# Reshaping a nanobody against a YgiT-type zinc finger protein

The target is a YgiT-type zinc finger protein from Bacillota, or possibly one domain of it: MNGFCEKCRDTVDYNVKMIDKKKEIKGKMILYVGKEAYCAECKEEIFVPEVRDYNLRELDTAYRKVEN

The starting binder is a nanobody of 125 residues: DVQLVESGGGLVQPGGSLRLSCAASGRSISDLFNGWFRQAPGKEREFVVAILRNGRTYDAVSLEGRFTISRDNAKNTVYLQINSLRPEDTAVYYCASSKVFIVNTAEAVKYMEYWGQGTLVTVSS

In silico complex, binder last:
Amino acid sequence: MNGFCEKCRDTVDYNVKMIDKKKEIKGKMILYVGKEAYCAECKEEIFVPEVRDYNLRELDTAYRKVEN
Amino acid sequence: DVQLVESGGGLVQPGGSLRLSCAASGRSISDLFNGWFRQAPGKEREFVVAILRNGRTYDAVSLEGRFTISRDNAKNTVYLQINSLRPEDTAVYYCASSKVFIVNTAEAVKYMEYWGQGTLVTVSS
Repeated sequence: MNGFCEKCRDTVDYNVKMIDKKKEIKGKMILYVGKEAYCAECKEEIFVPEVRDYNLRELDTAYRKVEN
Repeated sequence: DVQLVESGGGLVQPGGSLRLSCAASGRSISDLFNGWFRQAPGKEREFVVAILRNGRTYDAVSLEGRFTISRDNAKNTVYLQINSLRPEDTAVYYCASSKVFIVNTAEAVKYMEYWGQGTLVTVSS
């Protein structure tokens, strides 16, 4: 899987890790399981659209659970 | 689609220790928050302890650190170590998991999605 690494200034392979993300929703502090992508070369976190989209879907799920 | 099975409960003496296991199937425990709850006779189910991916834990302050959660992702299993057992620790112990965890532990039981059937721990005086 490839993405652009700004530090390396190149298209690189990346690794994905599952991480706990935090958000305040309706006065409650919520943890949800998200993802982060890391450059395989320099190990810095990089932006990957598919990872962002995954995290947005999981955040939406957390909102729905708290409202119900 | 997620099944949780607790084991390791039994009869123990005050001051003793016990280790409970929670075998998960259907989904990796690494994708979920994992925790332990308990329900004593005549009482509501209450939060005991939960674990985050970075190894940090949330535990009920009233339990004075006697309860330690751990996990083995390769075995898809969550553990509860109970030390310095007291008669008031007699309860059915449940493991639970969820995609979402509420940091306010008084409300945690309300939002957990998947529950085991429970394992009974009896501490006889």

The site combines the target's strands, around Met18 to Lys22 and Lys28 to Val33, with a helical surface bearing Glu58, Ala62, Lys65 and Val66. The binder's CDR1 and CDR2 sit on the strands, while CDR3 pairs with the backbone of target Met29 and Leu31 and also reaches the helix. Numbering runs sequentially along each chain and follows no antibody scheme.

All structures and binding outcomes here are computed predictions, and none has been measured. Each candidate is built on the running best and compared with it.

## CDR2 and target Asp20

Here R53V, in CDR2, plainly raises predicted binding. The binder's Arg53 lies against target Met18, Ile19, Asp20 and Val33 and forms a salt bridge with Asp20. Valine gives up that bridge but keeps the packing and the backbone hydrogen bond to Asp20. Meanwhile binder Asn54 gains hydrogen bonds to Asp20, and binder Asp31 settles against Met18. A compact side chain probably suits this largely nonpolar patch and lets its neighbours approach. This candidate becomes the running best.

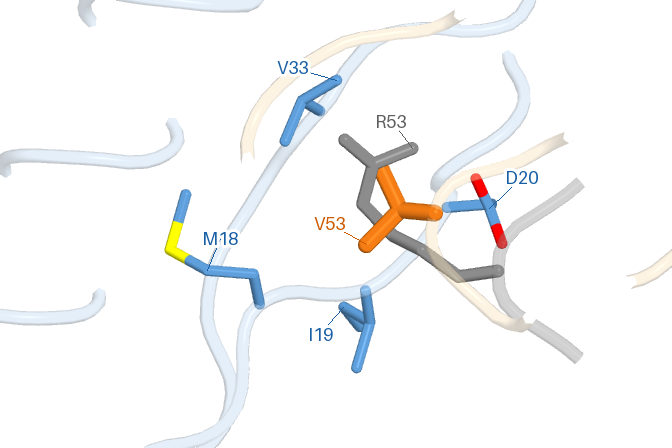
R53V beside target Met18, Ile19, Asp20 and Val33, with the old side chain gray, the new one orange and the target's residues blue. Dashes in these pictures mark polar contacts in a single prediction; the text follows the consensus of the predictions, so the two can differ.

Following L52H, the binder is expected to hold the target far less tightly. Its Leu52 rests on target Leu31 and Asp20, whereas with histidine the model cannot place the binder reliably. Since this replacement comes alone, the loss belongs to it. A flat, polar ring presumably fits against Leu31 less well than leucine does.

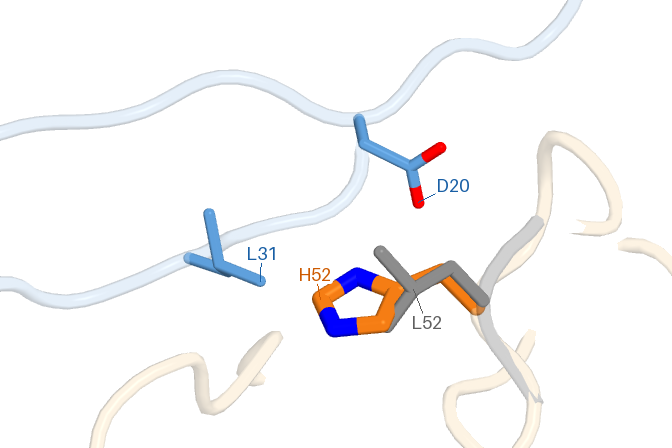
L52H laid onto the earlier design's pose, near target Asp20 and Leu31.

## The strand face and its edges

When introduced together, F33W in CDR1 and F101H in CDR3 severely impair modelled binding. Binder Phe33 covers target Asp20, Leu31, Tyr32 and Val33, while Phe101 lies on Leu31 and pairs with its backbone. The candidate has no dependable docking position. Tryptophan may be too large or histidine too polar, but the two effects cannot be separated.

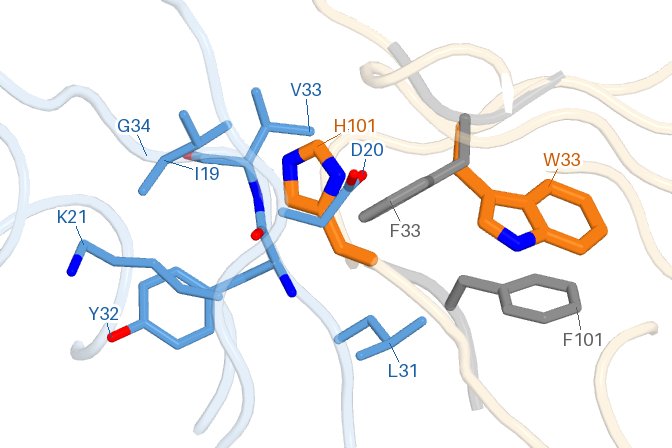
F33W and F101H laid onto the earlier design's pose, with target Asp20, Leu31, Tyr32 and Val33 among the residues drawn.

Swapped into the running best, L52N, K99W and E107S sharply reduce predicted binding. Besides changing Leu52, they remove the charges that link binder Lys99 to target Glu58 and binder Glu107 to target Lys28. No convincing complex emerges, and any of these losses could contribute.

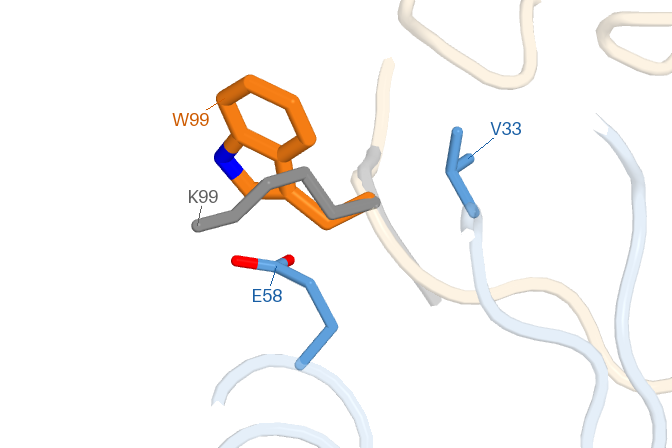
K99W laid onto the earlier design's pose, near target Val33 and Glu58.

Here F33Y keeps predicted binding about steady. Tyrosine preserves the phenylalanine's packing and adds hydrogen bonds to target Asp20 and the backbone of target Tyr32. These may only repay the cost of taking a hydroxyl out of water. The running best keeps Phe33.

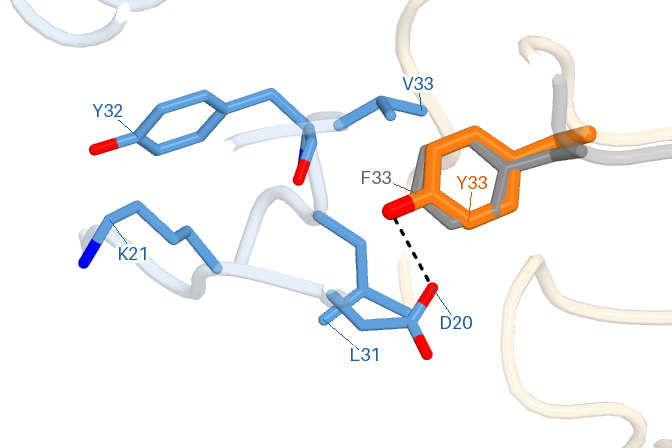
F33Y among target Asp20, Lys21, Leu31, Tyr32 and Val33.

Following V53T, I102F and V103N, the binder is predicted to bind much more weakly. In CDR3, Ile102 contacts target Lys28 and Ile30, and Val103 sits on Met29 and Leu31 while pairing with the Met29 backbone. The candidate's placement is uncertain. Adding polarity at 53 and 103 and bulk at 102 could each disturb close nonpolar packing.

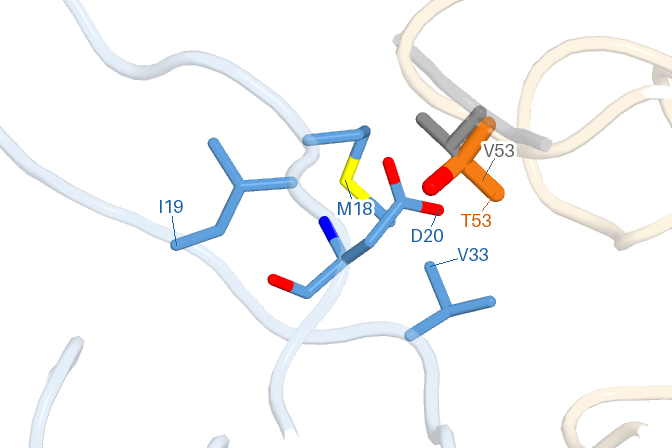
V53T laid onto the earlier design's pose, beside target Met18, Ile19, Asp20 and Val33.

When introduced into this binder, L52D and Y111R greatly impair computed binding. Binder Tyr111, in CDR3, normally leans on Lys65 and Val66 of the target's helix. The model finds no trustworthy arrangement, though both replacements suggest repulsion: aspartate near target Asp20, and arginine near target Lys65.

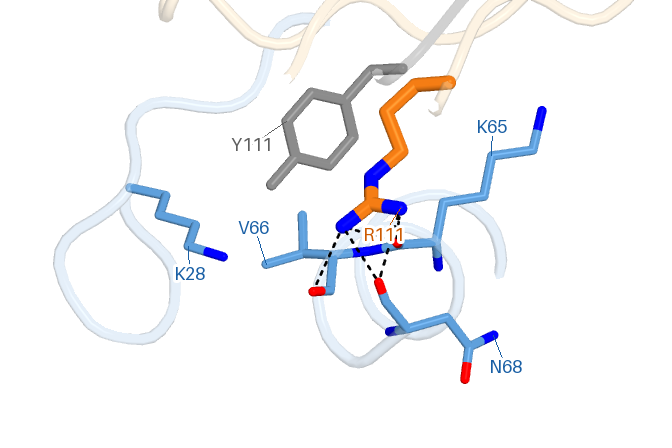
Y111R with target Lys28, Lys65, Val66 and Asn68.

Swapped into the running best, V53E and N54R cause a large drop in predicted binding, and the binder's position becomes unreliable. Glutamate puts an acid on the patch Val53 covers, next to target Asp20. Arginine might complement Asp20, but it displaces the Asn54 side chain that already hydrogen-bonds there. Either could be responsible.

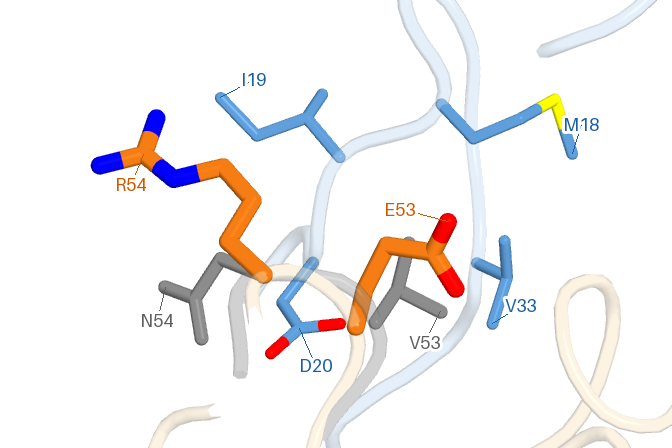
V53E and N54R with target Met18, Ile19, Asp20 and Val33.

Here F33H with K99R plainly lowers predicted binding. Binder Arg99 retains the lysine's salt bridge to target Glu58 and its backbone pairing with target Val33. His33 hydrogen-bonds to target Asp20 and the Leu31 backbone, but its packing shrinks to Val33, while binder Tyr58 comes onto Leu31. The reduced coverage at 33 is the likelier cause, although the pair does not isolate it.

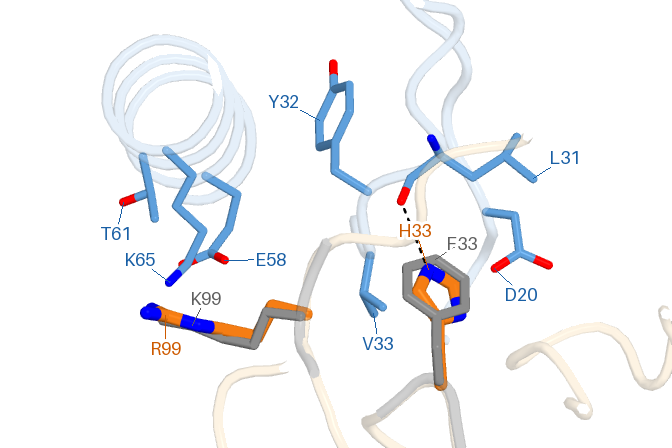
F33H and K99R, with target Asp20, Leu31, Val33 and Glu58 among the residues drawn.

## The helix and the strands beside it

Following N54D and E113L, the binder is expected to bind about as tightly as the running best. Binder Asp54 keeps the backbone hydrogen bond to target Asp20 but trades the side-chain bond for a close like charge. In CDR3, Leu113 packs against target Lys65 in place of the glutamate's salt bridge. Binder Val53 also loses target Ile19, and binder Val100 loses Lys65. The contacts do not explain why this costs so little, and the candidate is not kept.

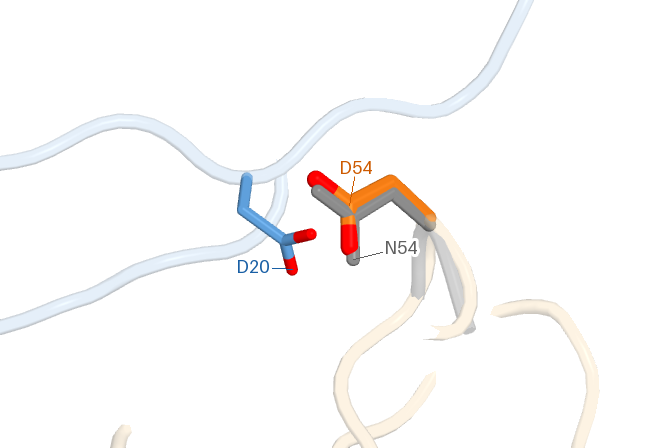
N54D beside target Asp20.

When introduced together, Y111E and E113I strongly impair modelled binding, leaving no credible complex. They remove both the binder's ring against target Lys65 and Val66 and its salt bridge to Lys65. Because the previous candidate tolerates losing that bridge, suspicion falls more on position 111, though isoleucine need not behave like leucine.

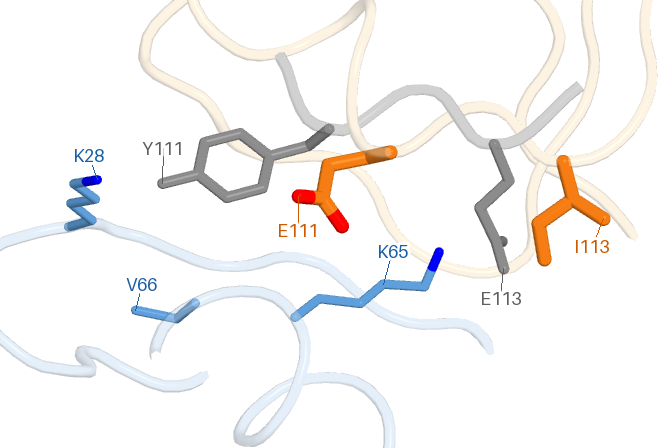
Y111E and E113I with target Lys28, Lys65 and Val66.

Swapped into the running best, F33P and Y111W weaken predicted binding drastically, and the docking is again uncertain. Proline removes the binder's ring from the target's strands and constrains the CDR1 backbone, while tryptophan enlarges the ring against the helix. This pair cannot show how much each matters.

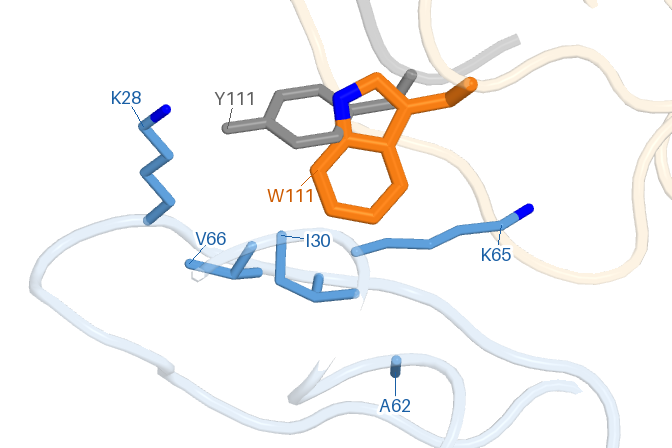
Y111W with target Lys28, Ile30, Ala62, Lys65 and Val66.

Here K110G with E113D plainly raises predicted binding. Binder position 110 has no persistent target contact as lysine or glycine, and Asp113 keeps the salt bridge to target Lys65. Binder Val53 loses its contact with target Ile19, and binder Lys99 its backbone pairing with target Val33, so the contacts do not account for the gain. Glycine may let CDR3 bend more comfortably, or the shorter acid may sit better. Both replacements enter the running best.

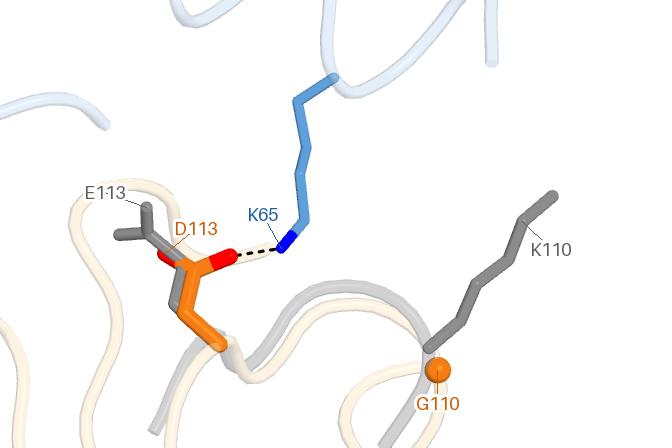
K110G and E113D with target Lys65.

## The three loops across strands and helix

Following L52F and V53R, the binder is predicted to bind far less tightly and cannot be placed with confidence. Both replacements add bulk to CDR2, where Leu52 meets target Asp20 and Leu31, and Val53 meets Met18 and Val33. Arginine already fares worse than valine at 53, but the starting binder docks with it, so phenylalanine probably adds to the damage.

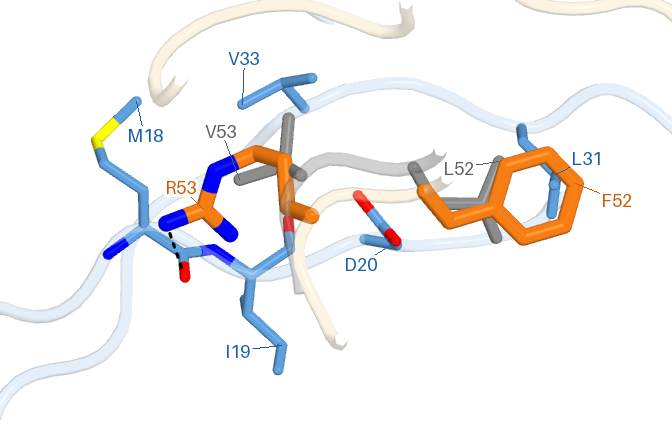
L52F and V53R with target Met18, Ile19, Asp20, Leu31 and Val33.

When introduced into this binder, I29L and V103L have little effect on computed binding. Binder position 29, in CDR1, makes no lasting target contact either way. Leu103 reproduces valine's backbone pairing with target Met29 and its packing on Met29 and Leu31, so there seems to be room for a slightly longer aliphatic side chain. The running best is unchanged.

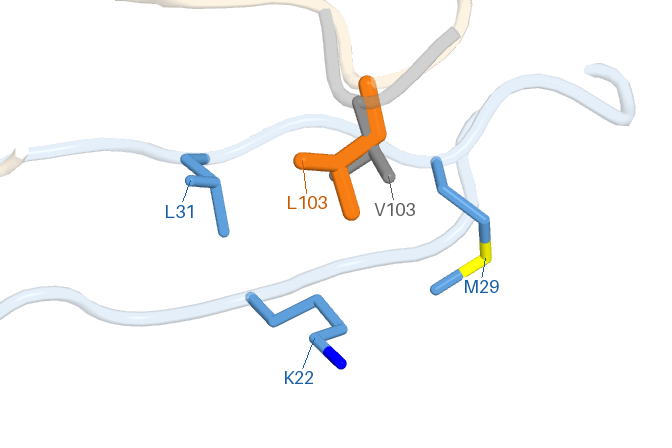
V103L beside target Lys22, Met29 and Leu31.

Swapped into the running best, K99N and Y111W plainly impair predicted binding. Binder Asn99 pairs with the backbone of target Val33 but loses the salt bridge to Glu58. Trp111 keeps the tyrosine's packing on target Lys65 and Val66 and its backbone hydrogen bond to Lys65, and also reaches Ile30. The missing bridge is a plausible cause, though the larger ring may carry its own cost.

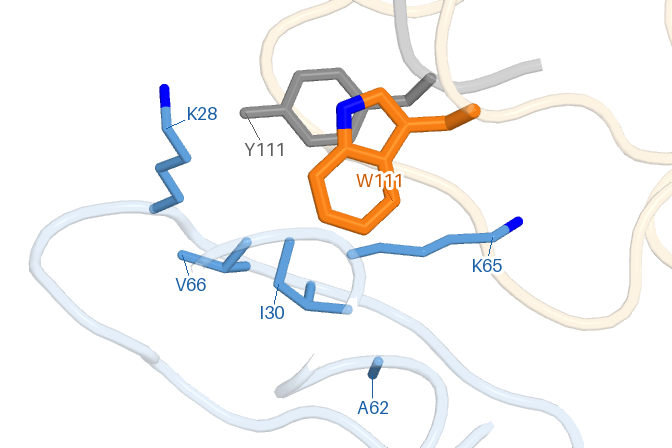
Y111W with target Lys28, Ile30, Ala62, Lys65 and Val66.

Here L52W, K99Y and Y111V lower predicted binding steeply. Binder Trp52 still touches target Leu31 but leaves Asp20. Tyr99 pairs with the backbone of target Val33 without bridging to Glu58, and Val111 keeps the backbone hydrogen bond to Lys65 but no longer packs on the helix. Target Lys28 exchanges packing with binder Ile102 for packing with Glu107. With losses this widespread, no single replacement can be blamed.

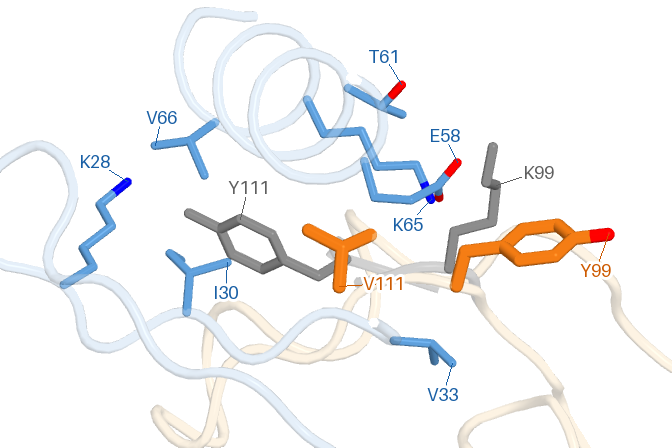
K99Y and Y111V, with target Val33, Glu58, Lys65 and Val66 among the residues drawn.

Following D31E, V103L and Y111F, the binder is predicted to bind plainly more tightly. Binder Glu31 stays on target Met18, Leu103 keeps valine's contacts, and Val53 regains target Ile19. Phe111 retains the tyrosine's interactions with target Lys65 and Val66 and adds Ile30, perhaps because a ring without a hydroxyl nestles better between strand and helix. V103L makes little difference in its earlier pairing, which points toward the other replacements without singling one out. All three are carried forward.

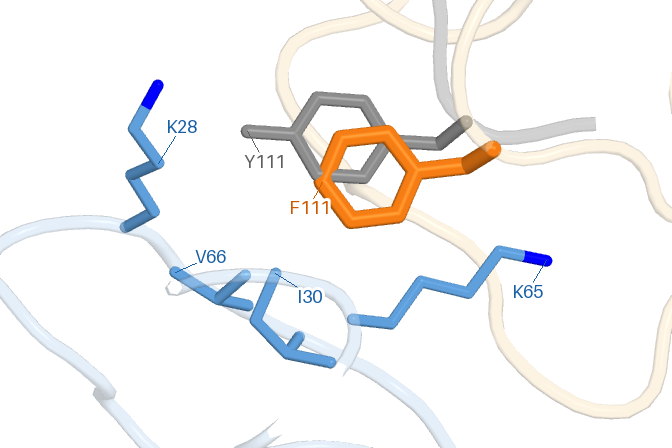
Y111F with target Lys28, Ile30, Lys65 and Val66.

## The whole interface

That candidate is the best overall, carrying D31E, R53V, V103L, K110G, Y111F and E113D. Its predicted binding is far better than the starting binder's, although the modelled interface is only moderately confident.

Its sequence is: DVQLVESGGGLVQPGGSLRLSCAASGRSISELFNGWFRQAPGKEREFVVAILVNGRTYDAVSLEGRFTISRDNAKNTVYLQINSLRPEDTAVYYCASSKVFILNTAEAVGFMDYWGQGTLVTVSS

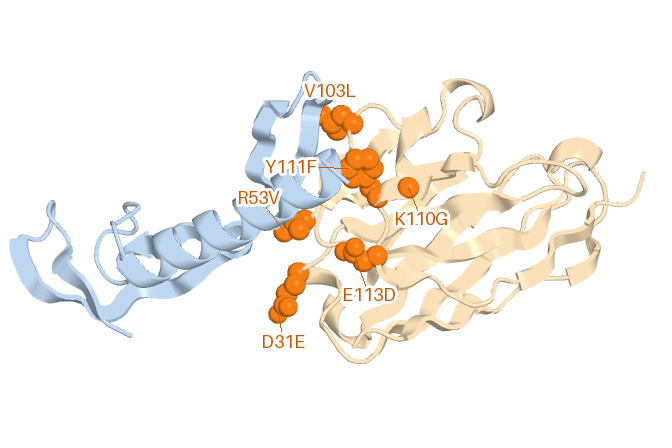
The final complex, with the target pale blue, the binder pale orange and the side chains that differ from the start as orange spheres.

On the target's strands, the predictions favor well-fitted nonpolar side chains. The clearest cases, from single replacements, are valine over arginine at binder position 53, leucine over histidine at 52, and phenylalanine or tyrosine at 33. Binder Phe101, Ile102 and a valine or leucine at 103 cover the stretch from target Lys28 to Leu31, with backbone pairing holding CDR3 alongside it.

At the helix, the predictions favor an aromatic ring at binder position 111, with phenylalanine in the best design, and a positive residue at 99 facing target Glu58. The best design also pairs its Asp113 with target Lys65, Glu107 with Lys28 and Asn54 with Asp20, and has glycine at 110. The evidence for these comes from combined replacements, and 54 and 113 tolerate some change.

The predictions argue against polar or bulky replacements for binder Leu52, charge at 53, and giving up the ring at 111 or the positive charge at 99. Extra hydrogen bonds and salt bridges bring no assured gain on this target, which appears to reward close packing more.